# Substitutions in an antibody Fv against NADH-quinone oxidoreductase subunit C

The target was NADH-quinone oxidoreductase subunit C from Ignisphaera, possibly just one domain of it. The site lay mainly along a helix near its N-terminus, with neighbouring strand and loop residues.

Target sequence: MKPNRDVYIVEAKNIREIMKNLKNIYEDNLYLATIVGVDKIKENLFELNYFIHIVPLGKTIVIKTYIPRNEPKIDTILDIFPGSYEAEAEIYDLLGIEFIGNNYLRRGFFVPADVVSQNIYPLRKDAQV

Starting Fv: VH: QVQLQQSGPGLVKPSGTLSLTCAVSGASISGSYQWSWVRQSPGRGLEWIGGIYYGEPPTYSPSLKSRVTMSVDQPKNQFSLHLTSVTAADTAVYYCARLSKGLAYWGQGTLVTVSS VL: DIQLTQSPSSLSVSVGDRVTITCRASQAIINLLAWYQQKPGKAPKLLLYAASNLASGVPSRFSGSGSGTDFTLTISSLQPEDFATYYCQHYLTLPFFGGGTKVEIK

Computed backbone of the complex, before any changes:
Amino acid sequence: MKPNRDVYIVEAKNIREIMKNLKNIYEDNLYLATIVGVDKIKENLFELNYFIHIVPLGKTIVIKTYIPRNEPKIDTILDIFPGSYEAEAEIYDLLGIEFIGNNYLRRGFFVPADVVSQNIYPLRKDAQV
Amino acid sequence: QVQLQQSGPGLVKPSGTLSLTCAVSGASISGSYQWSWVRQSPGRGLEWIGGIYYGEPPTYSPSLKSRVTMSVDQPKNQFSLHLTSVTAADTAVYYCARLSKGLAYWGQGTLVTVSS
Amino acid sequence: DIQLTQSPSSLSVSVGDRVTITCRASQAIINLLAWYQQKPGKAPKLLLYAASNLASGVPSRFSGSGSGTDFTLTISSLQPEDFATYYCQHYLTLPFFGGGTKVEIK
């Protein structure tokens, strides 16, 4: 059975422009539900899935993008969708993906201090937990 | 009332640089809108050239990316287009516009002819 | 990149006709599609945004429908001022235009 969501694959460098375009069209009638990170270790990539609910359509869409696993950086969307704070912090803590421009990111929000001190990202498929 | 007023030369020599400026009144260039350039030639219809949000890197059409530069002059409330190495194929009417709910605001258009 | 294909490229019609123009996206674009009207020598004018929303000052004879990949602009009863070229544009990603549809007097 197919997922009941539309998925849109985009370039990571364009993530802020896409989010700003969505916000300009729908204004306060949309919100970021969450961001889900996935370790695509075989492809040497991280996958990011931005779940956005569009109220007038009654629909959640997924903006999907990929970043190099060896350069796990993407621009923050915190200033566009303030509700992204916890999702970006969680992904940073669990996968080590850095959201550039999010000055509130700190490790240890979701993992114990000993895991942080060992530089372990628990959701990475090569993590030694 | 938001208005976009274009300026720049209408004649450019081959291999030269096309330079246009769009002055914005009735809104701040630093607002959360994409400031865009669009062109139109008889054989191509409307072609999006690129767009810029204030404080962000510009985004360009892949077909023009190697030759195009856009910038914002916030103190003057203006944004600009530069297209290098022009040929006769770049002869077109050039428009600036603002993207929000579609391109609702357009400049008056500038015919730029590339001719020796 | 998401490409837009408009059809037809031109049509000859009479005042009072119902006119239907289509725009097809190479990938789904939700409802993030705009329609523009352009008359010779003038800047394009926004008619519809988000597939079906009329822009300010646009007569109700214009309507839009569609989501995903297939979109339609309809003029319910063509008026003399409606002879023009019509363009679609998506703005999910890079905001490319369709090729245009010229509506001419028969």

All structures and binding changes here were computed, and none was measured in the lab. HC and LC denote the antibody's heavy and light chains, numbered sequentially along each chain rather than by an antibody scheme.

In the starting model, the HC met a polar stretch of the target: R16, E17, K20, N21, N24 and E27. The LC covered a more hydrophobic patch of target Y8, I25, Y26, I54, L57 and I61. Each mutant was built on and compared with the incumbent, the best design up to that point.

## HC K101S

Applied to the starting Fv, HC K101S was predicted to be detrimental to binding. The CDR-H3 lysine had formed a salt bridge with target E27, whereas serine only grazed target I25. A short, neutral side chain cannot replace that charge pair, which probably explains the loss.

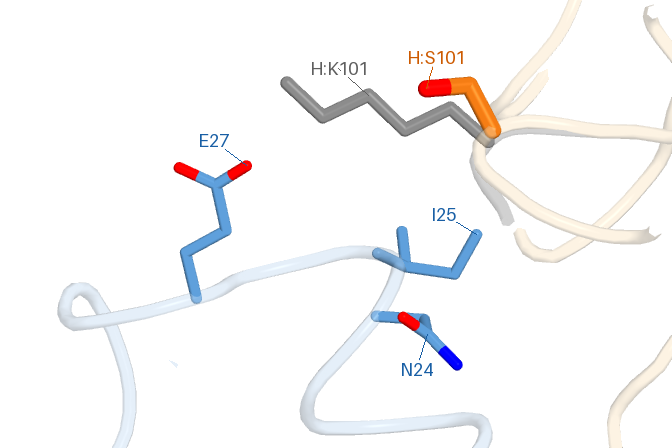
HC K101S near target N24, I25 and E27, with the old side chain gray, the new one orange and target residues blue. Here and below, any dashes link polar atoms that lie close in one sampled model; some don't hold up in repeat predictions, and the text doesn't count them.

## HC Y33L

In the HC Y33L mutant, the predicted hold on the target was much weaker. The CDR-H1 tyrosine had only brushed target N24, and the leucine mutant could not be placed reliably. So faint a contact does not explain the drop.

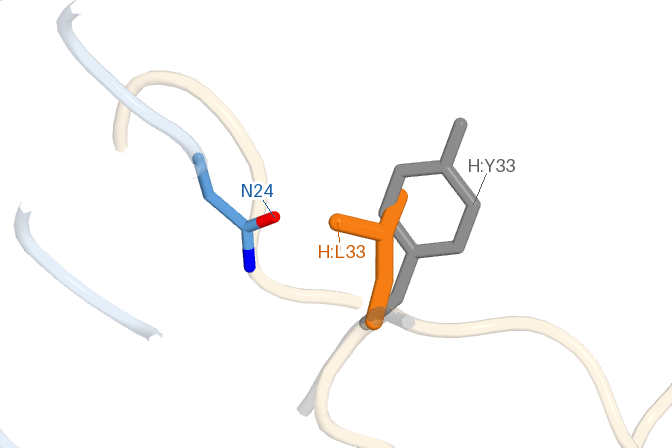
HC Y33L, overlaid on the incumbent's pose, beside target N24.

## HC L99Y/K101E

With HC L99Y/K101E, computed binding went down sharply, and no dependable pose emerged. HC L99 had lightly touched target N21, and HC K101 had paired with target E27. Glutamate would put like charges together, while tyrosine might crowd the helix. Either could have contributed.

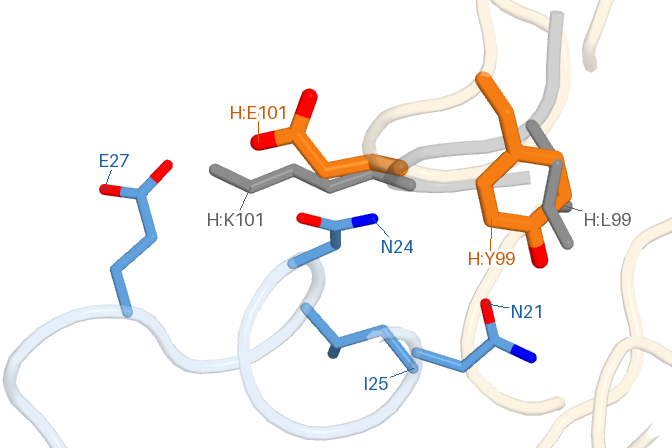
HC L99Y/K101E with target N21, N24, I25 and E27.

## LC I29L

Mutant LC I29L showed essentially no change in predicted affinity. Both isomers just skimmed target Y8 from CDR-L1, so the branching apparently mattered little. Nearby LC Q27 gained packing against target Y8 without a clear benefit.

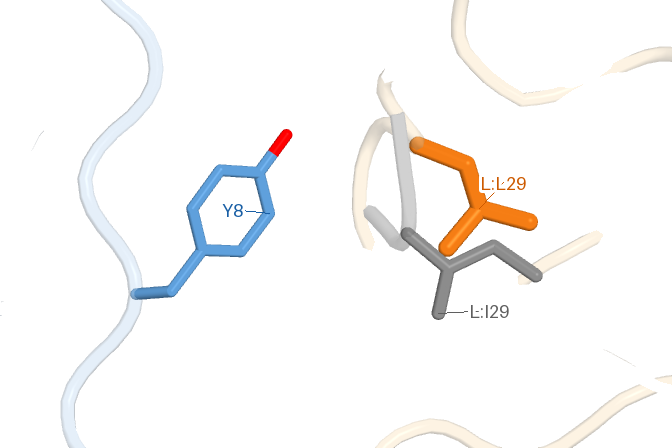
LC I29L beside target Y8.

## HC Y33T/K101P

The HC Y33T/K101P change seemed to hurt predicted binding, and the mutant's placement was uncertain. Proline removed the charge that had paired with target E27 and would also constrain the CDR-H3 backbone. Threonine replaced the ring that had grazed target N24, and its share of the loss could not be separated.

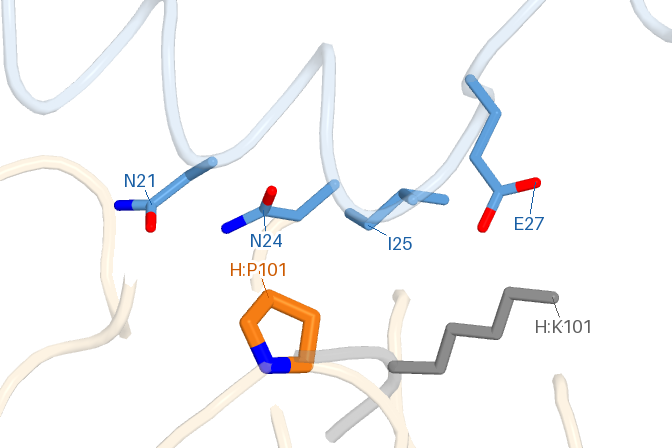
HC K101P with target N21, N24, I25 and E27.

## HC L99Q with LC L92A

Together, HC L99Q and LC L92A were predicted to be highly detrimental, leaving no trustworthy pose. LC L92 had rested against target Y8, and alanine offers far less hydrophobic surface. Glutamine put a polar group where HC L99 had brushed target N21. Either substitution might have been responsible.

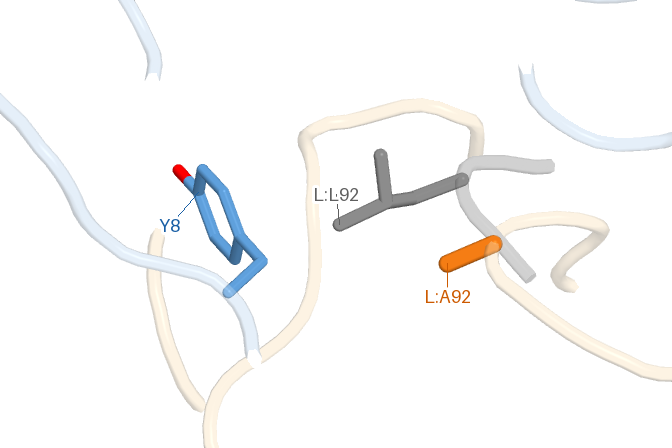
LC L92A beside target Y8.

## HC Y33N

In the HC Y33N mutant, the modelled hold on the target was about the same. Asparagine grazed target N24 as tyrosine had. HC S32 and Y53 lost their hydrogen bonds to that residue, while HC K101 gained a backbone hydrogen bond to it, perhaps compensating. The ring was therefore dispensable, though the contacts did not show why asparagine was tolerated and leucine was not.

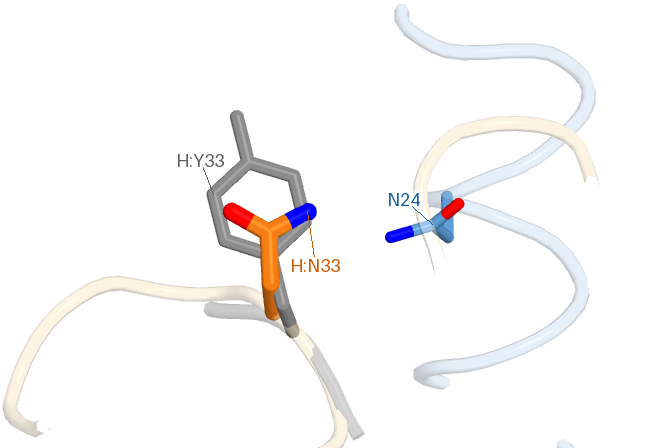
HC Y33N beside target N24.

## HC Y33I/S100D

For HC Y33I/S100D, predicted binding fell steeply, with no reliable placement. HC Y33 had lightly touched target N24, and HC S100 both N24 and I25. Isoleucine may have shared leucine's problem at HC position 33, or aspartate may have been costly to bury beside a hydrophobic residue.

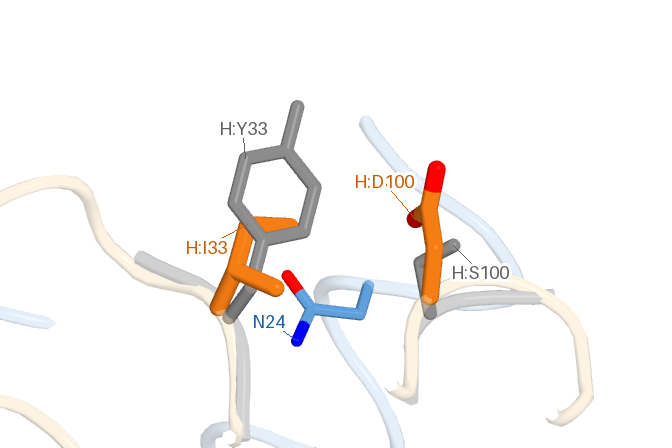
HC Y33I/S100D, overlaid on the incumbent's pose, near target N24.

## LC Y91D

Mutant LC Y91D showed a large loss in computed affinity and had no convincing pose. The CDR-L3 tyrosine had packed against target I25. Aspartate replaced a broad ring with a small charged group, probably a poor partner for that nonpolar side chain.

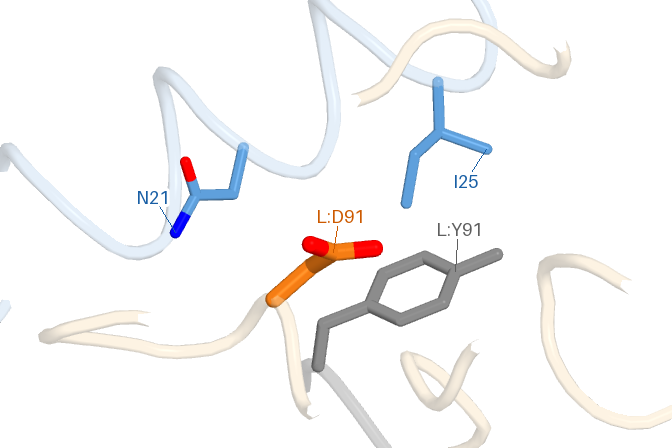
LC Y91D with target N21 and I25.

## LC T93G

The LC T93G change seemed to help predicted binding, and this mutant became the incumbent. Threonine had grazed target V10 and N21, and glycine made similarly faint contact with target E17, I18 and N21.

The more telling differences lay nearby. LC Y91 gained a backbone hydrogen bond to target N21, and LC L32 gained packing against target L22, although HC Y53 and E56 gave up some packing. A like-charge pairing of HC K65 with target K13 disappeared, while one between HC E56 and target D79 appeared. Removing the β-branched threonine may have let CDR-L3 settle better against the helix.

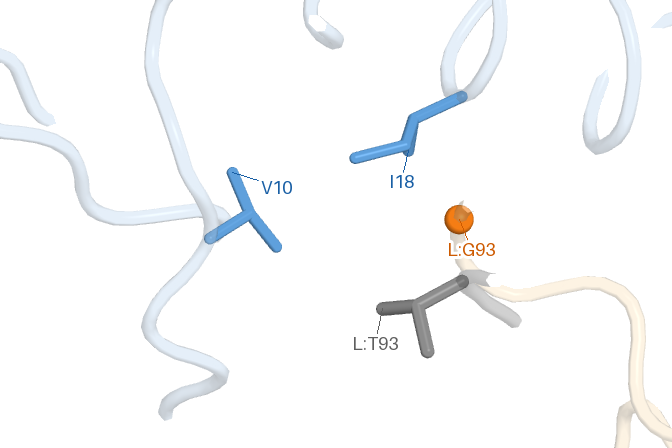
LC T93G with target V10 and I18.

## HC Y53F with LC L32I

Applied to the new incumbent, HC Y53F with LC L32I was predicted to be roughly neutral. Without the hydroxyl, HC position 53 lost its hydrogen bonds to target N21 and N24, but its packing spread from target K20 to include E17 and N21. LC I32 kept target I25 and traded L22 for Y26, while LC N31 lost its hydrogen bond to target Y26. Gains and losses may have cancelled, and the pair was not kept.

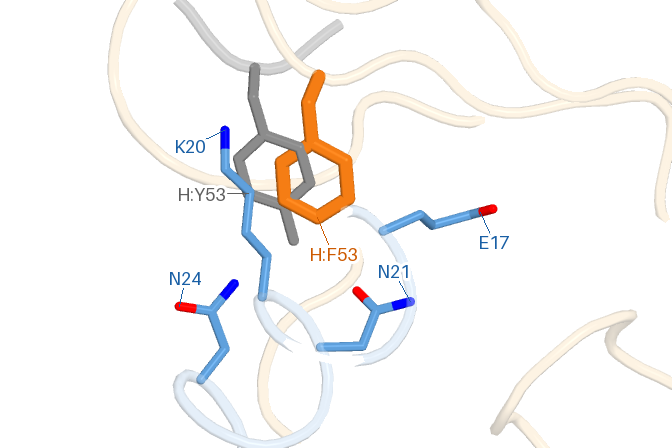
HC Y53F with target E17, K20, N21 and N24.

## HC S32T with LC L94F

With HC S32T and LC L94F, the predicted hold was far weaker. Threonine preserved serine's backbone hydrogen bond to target N24. LC L94 had skimmed target N14 and E17, whereas phenylalanine lay against target K13, and LC L92 lost its packing on target Y8. The larger ring may have displaced CDR-L3, but neither substitution was tested alone.

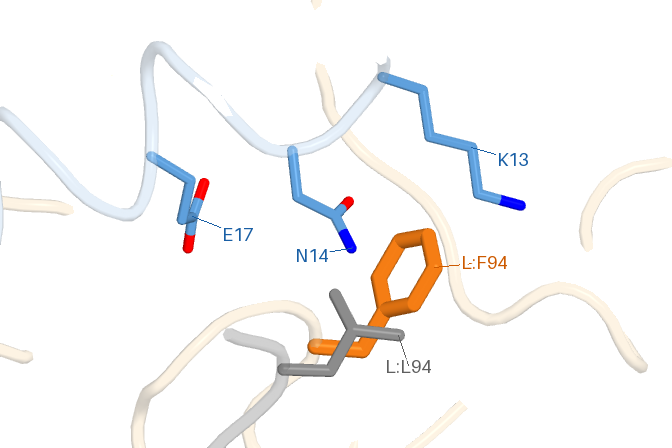
LC L94F with target K13, N14 and E17.

## HC K101S on the LC T93G background

When HC K101S was tried on this background, computed binding went down again. The salt bridge to target E27 gave way to faint contacts with target N24 and I25. HC Y53 also lost its hydrogen bond to target N21, and LC L92 its packing on target Y8. The repeat strengthened the case for lysine here.

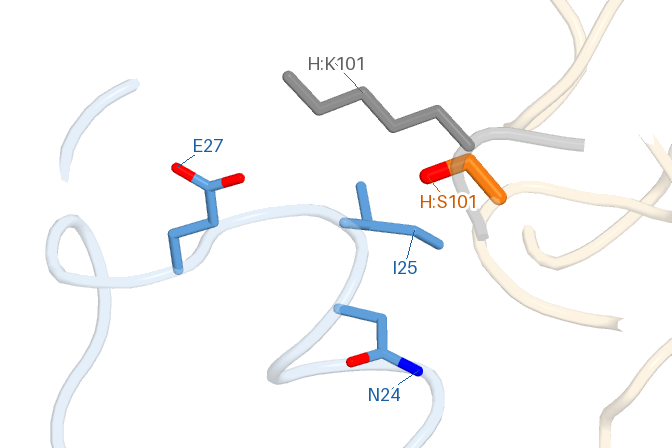
HC K101S with target N24, I25 and E27.

## LC I30N

Mutant LC I30N showed a loss in predicted affinity. Isoleucine had packed against target Y8 and I61. Asparagine stayed against Y8 and added a backbone hydrogen bond to it, but lost I61. LC A28 also left target Y8, and LC Y91 lost its backbone hydrogen bond to target N21. A polar amide was probably a poor exchange for hydrophobic coverage of these strand residues.

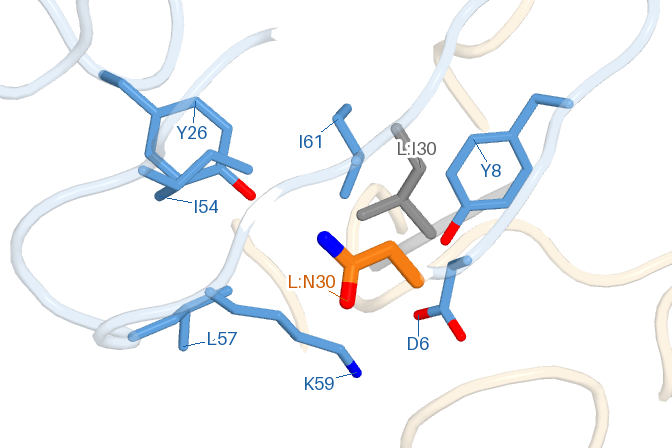
LC I30N with target D6, Y8, Y26, I54, L57, K59 and I61.

## LC Y91F/G93F

The LC Y91F/G93F change seemed to help predicted binding greatly, and this mutant became the incumbent. LC F91 kept both the packing on target I25 and the backbone hydrogen bond to target N21, so neither needed the hydroxyl. LC F93 packed against target N14, E17 and I18, where glycine had offered almost no surface.

HC L99 and K101 gained backbone hydrogen bonds to target N24, with L99 also packing there. HC S32 lost its bond to that residue, and LC L92 left target Y8. The new ring's coverage of the helix was a plausible source of the gain, but the two substitutions arrived together.

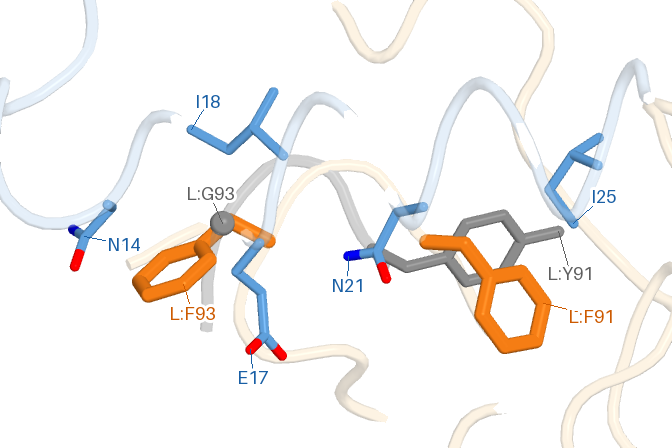
LC Y91F/G93F with target N14, E17, I18, N21 and I25.

## LC I30F/F93G

Applied to that incumbent, LC I30F/F93G was predicted to be about neutral and was not kept. LC F30 extended isoleucine's packing on target Y8 and I61 to Y26, I54 and L57, while LC N31 and L32 lost some of their own. Glycine at LC position 93 again only skimmed the helix. One ring may have made up for the other, or LC F93 may have mattered less than its contacts suggested.

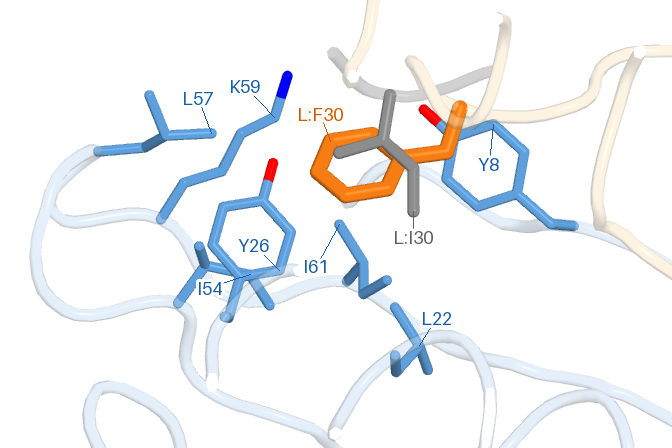
LC I30F with target Y8, L22, Y26, I54, L57, K59 and I61.

## The final design and what this target wants

The best design overall carried LC Y91F/T93F, reached by way of LC T93G, with the HC unchanged. It was predicted to bind far better than the start, through a confidently modelled interface.

Final Fv: VH: QVQLQQSGPGLVKPSGTLSLTCAVSGASISGSYQWSWVRQSPGRGLEWIGGIYYGEPPTYSPSLKSRVTMSVDQPKNQFSLHLTSVTAADTAVYYCARLSKGLAYWGQGTLVTVSS VL: DIQLTQSPSSLSVSVGDRVTITCRASQAIINLLAWYQQKPGKAPKLLLYAASNLASGVPSRFSGSGSGTDFTLTISSLQPEDFATYYCQHFLFLPFFGGGTKVEIK

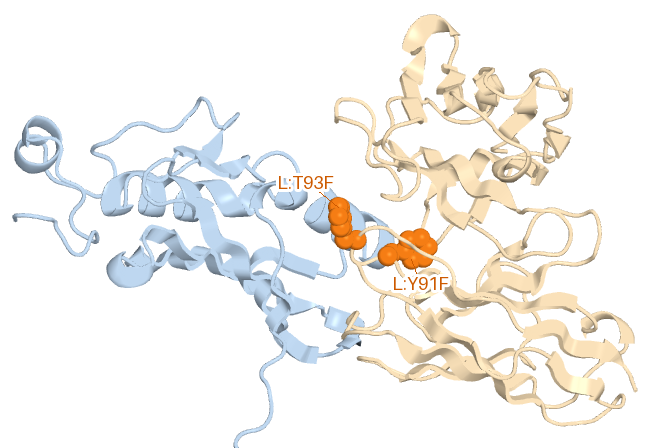
The whole final complex, with the target pale blue, the binder pale orange and side chains that differ from the start as orange spheres.

On the polar side, the predictions favored lysine at HC position 101 opposite target E27, since every mutant replacing it fared worse. HC Q34 and T59 hydrogen-bonded to target E17, and HC E56 formed salt bridges with target R16 and K20, though none of these was varied. A ring at HC position 53 lay against the helix, and the CDR-H3 backbone engaged target N24.

On the LC side, the predictions favored an aromatic ring at position 91 against target I25, a sizeable hydrophobic residue at position 30 over target Y8 and I61, and an aliphatic one at position 32 beside target I25. At LC position 93, glycine did better than threonine, and phenylalanine over target N14, E17 and I18 did better still when paired with LC F91.

The predictions argued against aspartate at LC 91, asparagine at LC 30, leucine at HC 33 and giving up the HC 101 lysine. Substitutions at HC 32, 99 and 100 and at LC 92 and 94 appeared only in unfavorable pairs, so those positions warrant caution without being individually ruled out.